The starting design was a 79-residue, three-helix minibinder that lay against SapC from Saccharophagus degradans mainly through its first and third helices. All structures and binding outcomes here were computed, not measured.

SapC sequence: MPKYELLNKKDHKDLLVARDWGVAYGDNVMATPIFPFEFQAAQSAFPIVFKKNEQENVWYALALFGLENGENLFLKGNRWDAGYVPLTIEARPFLVGFQNQLAEGYENKNTVIHLDADSPRVGVKTGERVFDDDGEPTEYLKRISVVLGDIHAGMEASRDFFSVLENNSLLEAFSGEFLNSDGTKHTLSGFYTVKEDALQNVSNAVLAQLLDSGYLKSIYMVIASLSNFSDLTKRRFS

Starting binder: MSEEELEKLFKEFFKELGELESLFEKLIEKGKATEEEKKEIKKRFEKLRDIARKIADKHFLMQLWLIYFDIMLGELDDL

In silico complex, binder last:
């Protein structure tokens, strides 16, 4: 049964979480959301592309691990074959939840952690504990708390980043054709990237805004990341 | 919105999400979906989206789920 459970030291005292990789853990995903402050680390391995949720009128960035649904070309046996793991992948099977009983001051963010109890990473024989014998968070759970906080900050940063790009017409659609492993064609469409020729024509004020915010760096990491499409193609056929 | 109402919305959201994920996983494993199955999944996404919008001003997690739903809808359309 699908169970998003509030993580607590009573019910999850002996819980183990798998830390290796594989299709058996559901890691065969084509893409994951990433945030502007991850772009430099992600750029070395993954294409970074943009997509718009038209129904919510919200832009988001994706790191691509494959060229079709269910494809992750960085899974090598039980290993993640890249130098970076995006935060939204590292956080699995955890997510930030709601807790209405926290009565501390309003300036404090009260982050509670939920667990996908149906995740194949949960309840394994060999894995990491989340609570020690005294019921205190392990170093692993402390790391997950940081990761979830960074995802929160990243969602806010993404809103600001895309607002600046959209207001300055720095987004453009792109598509590409790739060969599937069976030799049929695959069209990658519905994605966007940085409009480089528009970037050349921004005003000095906009350029200063992009520099001061750190978004100019993020933009160039996206542009540089597109060369990784050739590596995805090589990985698919090697 | 009261904390009791918010807690009720979160509980409803995760219950509906679990049911949707179970159905969606079966379709993905099968590699195809009938138009009736696609319609049922989309109806459940609409319900989840409506709940998430009510919560989203209070919790960034719901905004992240709206992104995940957009990704999943793309996958459904490919079946």
């Amino acid at each position: 049964m699908p169970k998003y459970e509030l993580l607590n030291k009573k019910d999850h005292k002996d819980l183990l979480v798998a830390r290796d990789w594989g299709v058996a853990y559901g890691d065969n995903v084509m893409a994951t959301p990433i945030f502007p402050f991850e772009f430099q680390a992600a750029q070395s391995a993954f294409p970074i592309v943009f997509k718009k949720n038209e129904q919510e009128n919200v832009w988001y960035a994706l790191a691509l691990f494959g060229l079709e649904n269910g494809e992750n070309l960085f899974l090598k046996g039980n290993r993640w074959d890249a130098g970076y793991v995006p935060l939204t992948i590292e956080a699995r099977p955890f997510l930030v939840g709601f807790q209405n009983q926290l009565a501390e001051g309003y300036e404090n963010k009260n982050t509670v952690i939920h667990l996908d109890a149906d995740s194949p990473r949960v309840g394994v024989k060999t894995g990491e504990r989340v609570f020690d014998d005294d019921g205190e968070p392990t170093e692993y759970l402390k790391r997950i708390s940081v990761v979830l906080g960074d995802i929160h900050a990243g969602m806010e940063a993404s809103r600001d980043f895309f607002s600046v790009l959209e207001n300055n017409s720095l987004l453009e659609a792109f598509s590409g054709e790739f060969l599937n492993s069976d030799g049929t064609k695959h069209t990658l469409s519905g994605f966007y990237t940085v409009k480089e020729d528009a970037l050349q024509n921004v005003s000095n004020a906009v350029l200063a805004q992009l520099l001061d915010s750190g978004y100019l760096k993020s933009i160039y990491m996206v542009i540089a990341s597109l060369s990784n499409f050739s590596d995805l193609t090589k990985r698919r056929f090697s | 919105m009261s904390e009791e109402e918010l807690e009720k919305l979160f509980k409803e959201f995760f219950k509906e999400l679990g049911e949707l994920e179970s159905l969606f996983e079966k379709l993905i494993e099968k590699g195809k979906a009938t138009e009736e199955e696609k319609k049922e999944i989309k109806k459940r996404f609409e319900k989840l989206r409506d709940i998430a919008r009510k919560i989203a001003d209070k919790h960034f997690l719901m905004q992240l789920w709206l992104i995940y739903f957009d990704i999943m809808l793309g996958e459904l359309d490919d079946l």

Helix 1 rested on SapC's Y4, F98 and H114, while helix 2 reached its Q55 and E56. Helix 3 ran across a largely hydrophobic target surface including P33, Y60, V96, I151 and M155. Below, replaced residues are always the binder's, and the partners they touch are SapC's.

Round 1 tried L17H+L66F+D78H. L17 had touched Y4, L66 had met E56 and made a backbone hydrogen bond to N53, and D78 had hydrogen-bonded to N69. The variant was predicted to bind more weakly than the start and was dropped. H17 gained a hydrogen bond to Y4, but losing those to N53 and N69 may have outweighed it.

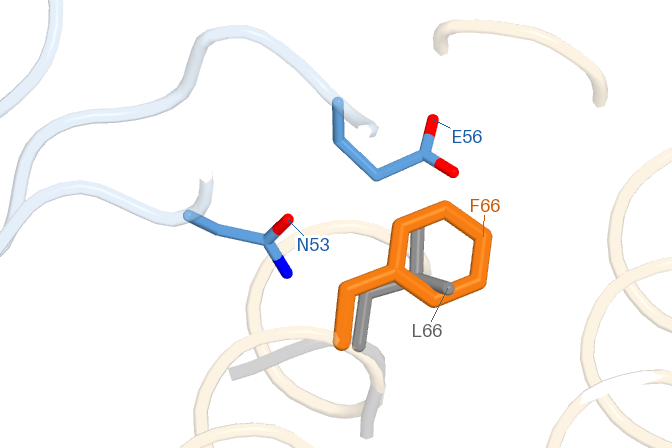
L66F beside SapC's N53 and E56, with the old side chain gray, the new one orange and target residues blue. Throughout, dashed lines are the polar contacts of just the one model drawn; the text goes by what most predictions agree on, which may be fewer bonds.

Round 2 made F60V+D70H. F60 had covered V96, I151, H152 and M155, while D70 had a salt bridge to K51 and touched N53 and Y60. The pair was predicted to boost binding and became the running best. V60 kept only H152, and H70 lost the salt bridge but retained N53 and a hydrogen bond to Y60. These thinner contacts did not explain the gain.

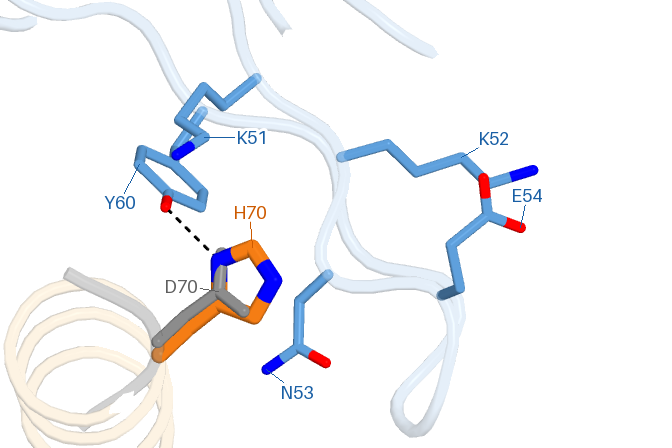
D70H among SapC's K51, N53 and Y60.

Round 3 introduced L17R+L61R+L64R. L17 had leaned on Y4, L61 on V96, G97, F98 and H152, and L64 on P33, V96 and M155. This design was predicted to bind far more weakly and could not be placed reliably on the target. Burying long, charged side chains against mostly nonpolar surface was the likely problem.

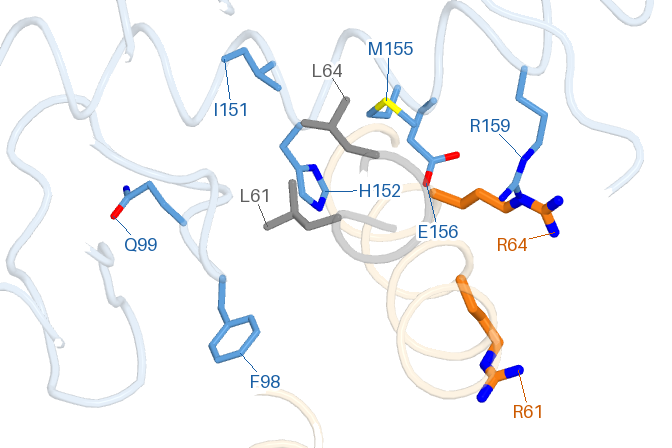
L64R and L61R laid onto the earlier pose, near SapC's F98, H152, M155 and R159.

Round 4 tested H59Q+Y68L+H70E, where H59 had touched F98, Y68 had touched P33, and H70 had met N53 and Y60. The set was predicted to diminish binding sharply. Each new residue kept those partners, but binder I67 lost SapC's M155 and binder I71 lost its Y60, suggesting that helix 3 sat less snugly.

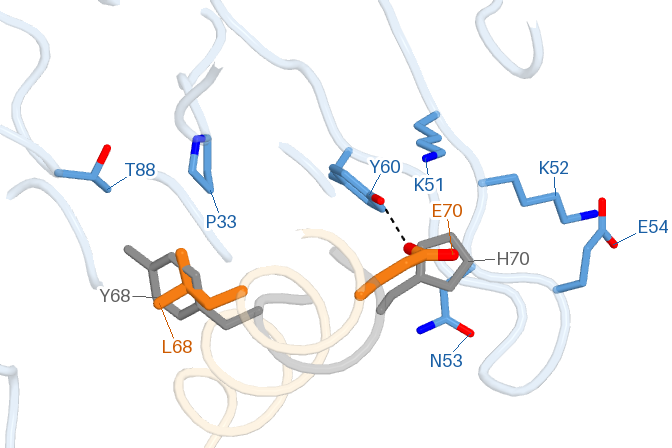
H70E and Y68L with SapC's P33, N53 and Y60.

In round 5, L61Y+E75P replaced the leucine lying against V96, G97, F98 and H152 and a glutamate grazing N69. Binding was predicted to be much weaker. Y61 contacted V96, L148 and I151, and P75 rested on N69. Proline may have distorted helix 3, or the tyrosine hydroxyl may have been costly to bury.

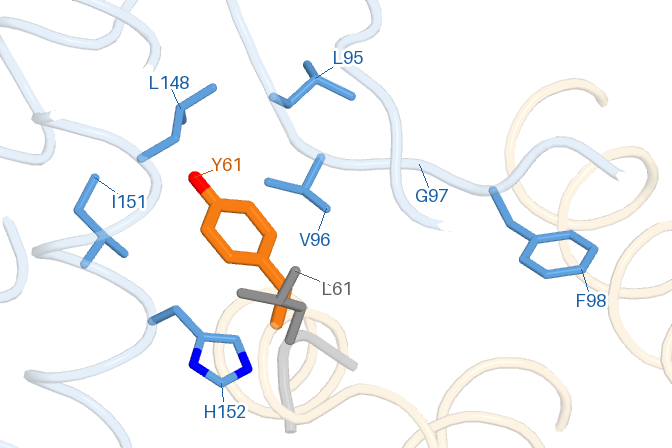
L61Y near SapC's V96, L148 and I151.

Round 6 combined G18A+H59N+L61F. G18 had only skimmed K3 and Y4, H59 had touched F98, and L61 again started against V96, G97, F98 and H152. The result was predicted to bind more tightly, so these replacements joined F60V+D70H in the running best. A18 settled against K3 and Y4, N59 made only faint contacts, and F61 nestled among V96, L148, I151 and H152. Fuller hydrophobic packing and alanine's preference for helices were both plausible contributors.

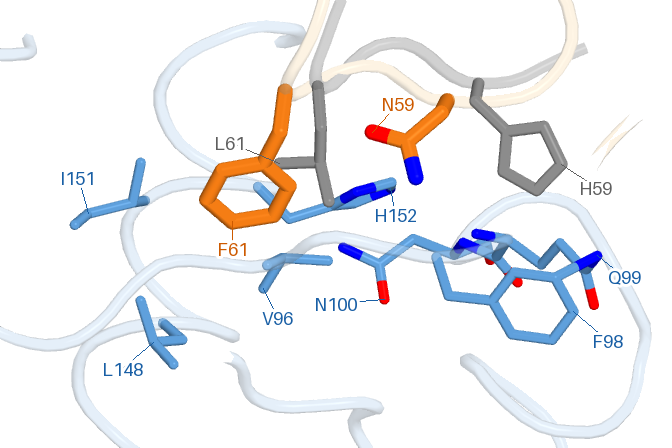
L61F and H59N with SapC's V96, F98, L148, I151 and H152.

Round 7 tried E7H+F14W+E75D. E7 had brushed F98 and Q99, F14 had sat among Y4, L95, G97 and H114, and E75 had touched N69. The combination was predicted to diminish binding relative to the new running best. H7 reached N100, W14 hydrogen-bonded to H114 but left G97, and D75 kept N69. Binder D78 lost its hydrogen bond to N69, which, with the altered fit at position 14, may have accounted for the decline.

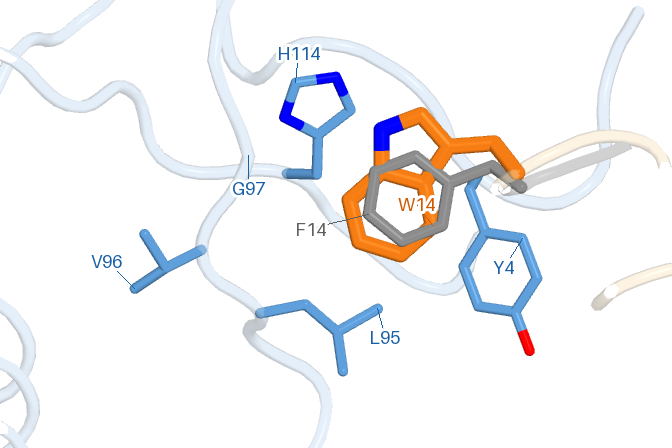
F14W beside SapC's Y4, L95, G97 and H114.

Round 8 made R53K+Q63A, changing an arginine salt-bridged to E56 and a glutamine hydrogen-bonded to R159. Predicted binding was essentially unchanged, and the running best stayed. K53 preserved the salt bridge, while A63 merely grazed M155. Apparently either positive side chain served, and the bond to R159 was dispensable.

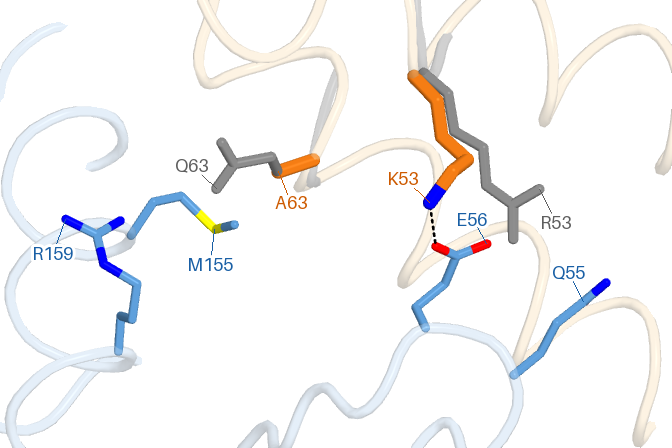
R53K and Q63A with SapC's E56, M155 and R159.

Round 9 tested Q63K+L64T. Q63 had bonded to R159, and L64 had lain against P33 and M155. The variant was predicted to bind far more weakly. K63 put a positive charge near R159, and T64 hardly reached I151 and M155. Since losing the glutamine had seemed tolerable, charge repulsion, poorer packing at position 64, or both were likelier causes.

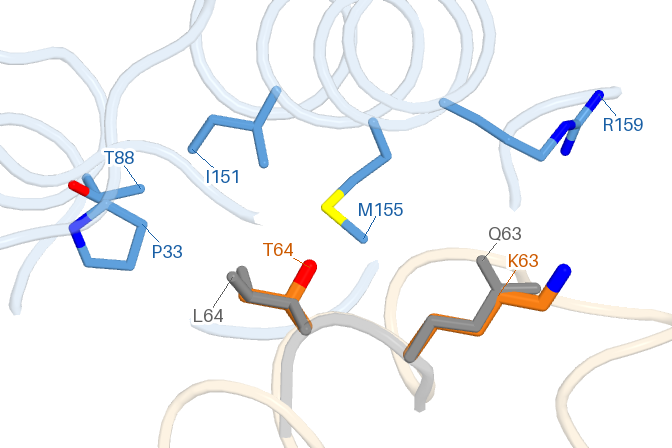
L64T and Q63K near SapC's P33, M155 and R159.

Round 10 brought E21R+F61L+L64A. E21 had paired with K3 and hydrogen-bonded to Y4, F61 had occupied the patch around V96 and I151, and L64 had touched P33 and M155. Together they were predicted to diminish binding. In a shifted pose, R21 kept Y4 and paired with D116, L61 moved to G97, F98 and Q101, and A64 retained only M155. Shrinking both hydrophobic side chains probably loosened helix 3.

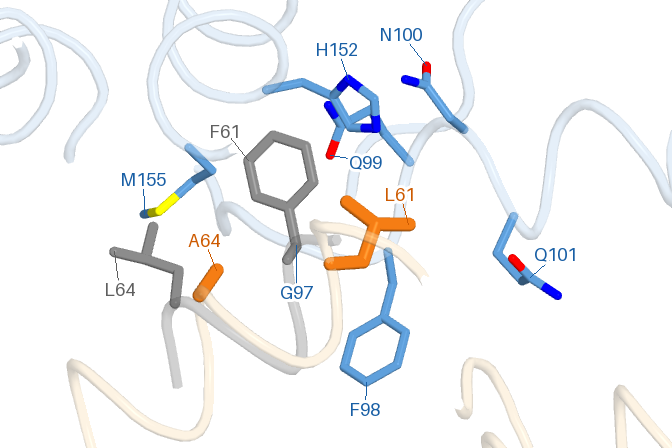
F61L and L64A with SapC's G97, F98, Q101 and M155.

In round 11, L17V+E21R+I71H altered residues that had touched Y4 (L17), K3 and Y4 (E21), and P33 and Y60 (I71). This design was predicted to bind more weakly. V17 lost steady contact, R21 paired with D116, and H71 hydrogen-bonded to K51 and Y60 while reaching M30, A31, L62 and F191. However, the binder moved and its F14 left SapC's G97 and H114, so the new contacts may have come at helix 1's expense.

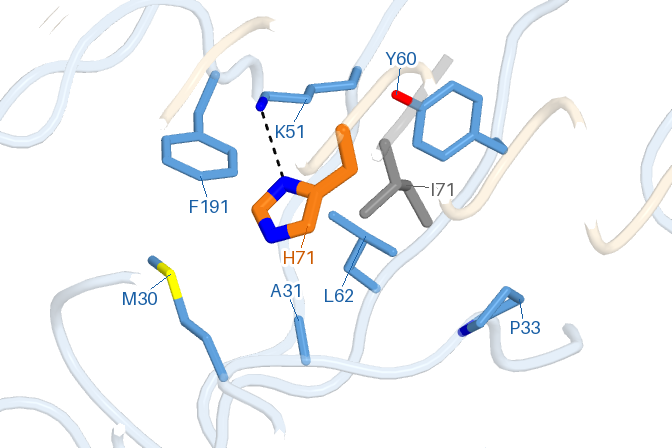
I71H among SapC's M30, K51, Y60, L62 and F191.

Round 12 tried K58Y+F61I+H70W. K58 had skimmed N100 and L102, F61 had met V96, L148, I151 and H152, and H70 had engaged N53 and Y60. The set was predicted to diminish binding greatly, and no dependable pose emerged. Branched isoleucine may have fitted the patch poorly, or tryptophan may have crowded its site.

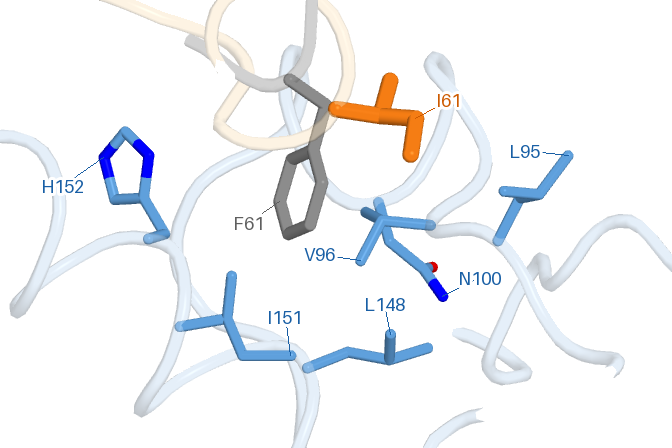
F61I near SapC's V96, L148, I151 and H152.

Round 13 made E7Q+H70P+I71Q. E7 had brushed F98 and Q99, H70 had held N53 and Y60, and I71 had covered P33 and Y60. Much weaker binding was predicted. The pose changed, and all the new residues made only glancing contacts. Proline likely disrupted helix 3, just where glutamine removed a hydrophobic side chain.

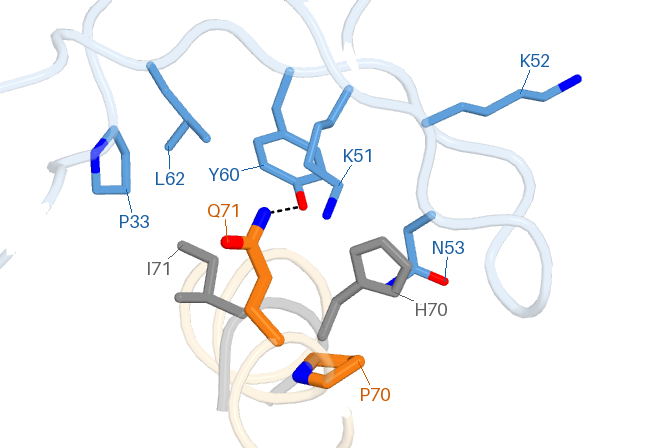
H70P and I71Q with SapC's P33, K51, N53 and Y60.

Round 14 tested L6F+A18K+W65M. L6 had lacked a steady partner, A18 had sat against K3 and Y4, and W65 had grazed L95. The variant was predicted to bind far more weakly. F6 reached F98 and K18 formed salt bridges with D116 and D118, but M65 made no lasting contact and binder F14 lost G97 and H114. Lysine's bulk may have unseated helix 1, or the tryptophan may have supported the binder's own fold.

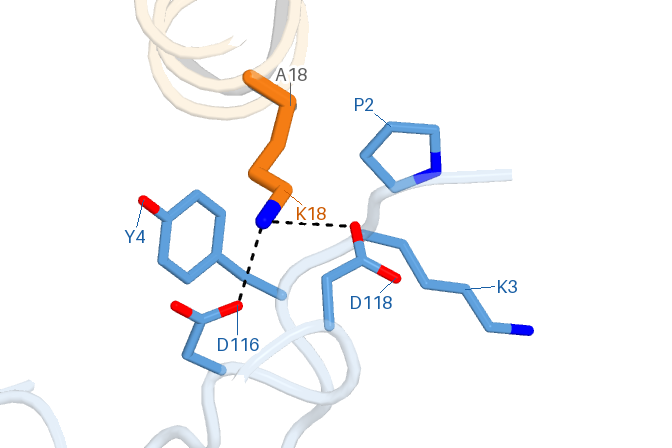
A18K beside SapC's K3, Y4, D116 and D118.

In round 15, F10M+H70M replaced the rings resting on G97 and F98 and on N53 and Y60, respectively. The pair was predicted to diminish binding substantially. The binder shifted, M10 kept only F98, and M70 lacked the hydrogen bond to Y60. Flexible methionines perhaps located the helices less precisely than the rings had.

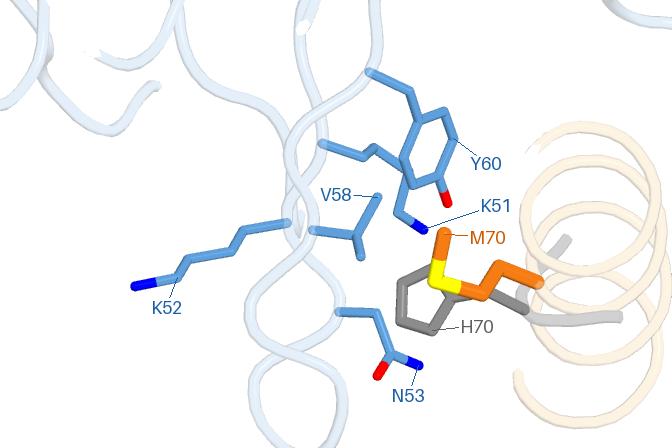
H70M near SapC's K51, N53 and Y60.

Round 16 introduced E3Q+K58N+E75S. E3 had touched F98, K58 had skimmed N100 and L102, and E75 had met N69. This design was predicted to bind much more weakly. S75 hydrogen-bonded to N69, but Q3 and N58 had no steady partners, and in the altered pose binder F61 lost L148. Such peripheral replacements did not readily explain so large a decline.

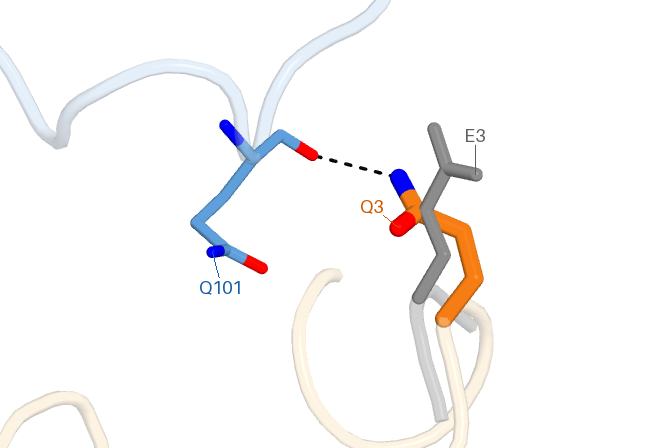
E3Q near SapC's Q101, with the old binder laid onto the new pose.

Round 17 tried L64F+L66Y+E75Q. L64 had contacted P33 and M155, L66 had touched E56, and E75 had touched N69. The set was predicted to diminish binding severely, leaving no trustworthy placement. The larger rings may not have fitted beneath helix 3.

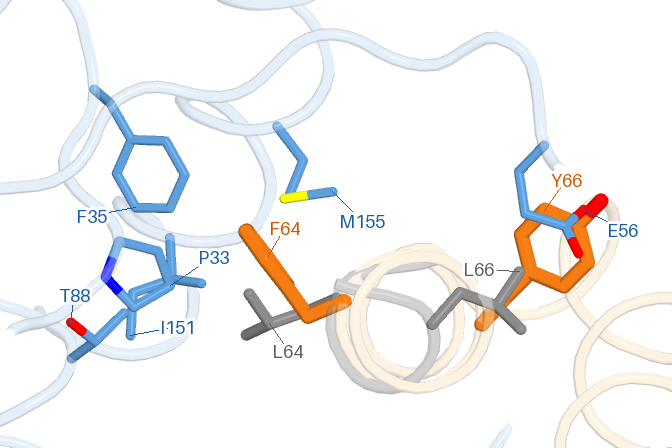
L64F and L66Y laid onto the earlier pose, near SapC's P33, E56 and M155.

The best design overall came from round 6, carried G18A+H59N+F60V+L61F+D70H, and was predicted to bind more tightly than the start, with a confidently modelled interface.

Its sequence: MSEEELEKLFKEFFKELAELESLFEKLIEKGKATEEEKKEIKKRFEKLRDIARKIADKNVFMQLWLIYFHIMLGELDDL

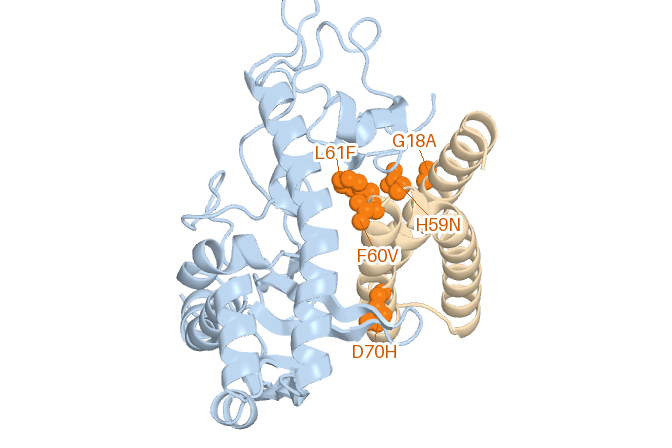
The final complex, with SapC pale blue, the binder pale orange and side chains differing from the start as orange spheres.

Because replacements always came in groups, preferences at single positions remained inferences. On binder helix 3, the predictions favored phenylalanine at 61 against SapC's V96, L148, I151 and H152, leucine at 64 against its P33 and M155, and isoleucines at 67 and 71 flanking a histidine at 70 hydrogen-bonded to its Y60. Valine sufficed at binder position 60. On helix 1, they favored phenylalanines at 10 and 14 near SapC's G97, with L17, a small A18 and an acidic E21 around its K3 and Y4. Either arginine or lysine at binder position 53 suited SapC's E56. They disfavored designs with proline in helix 3, charge at 61 or 64, a resized side chain at 64, or lysine facing SapC's R159, and extra polar contacts did not rescue variants that lost hydrophobic packing.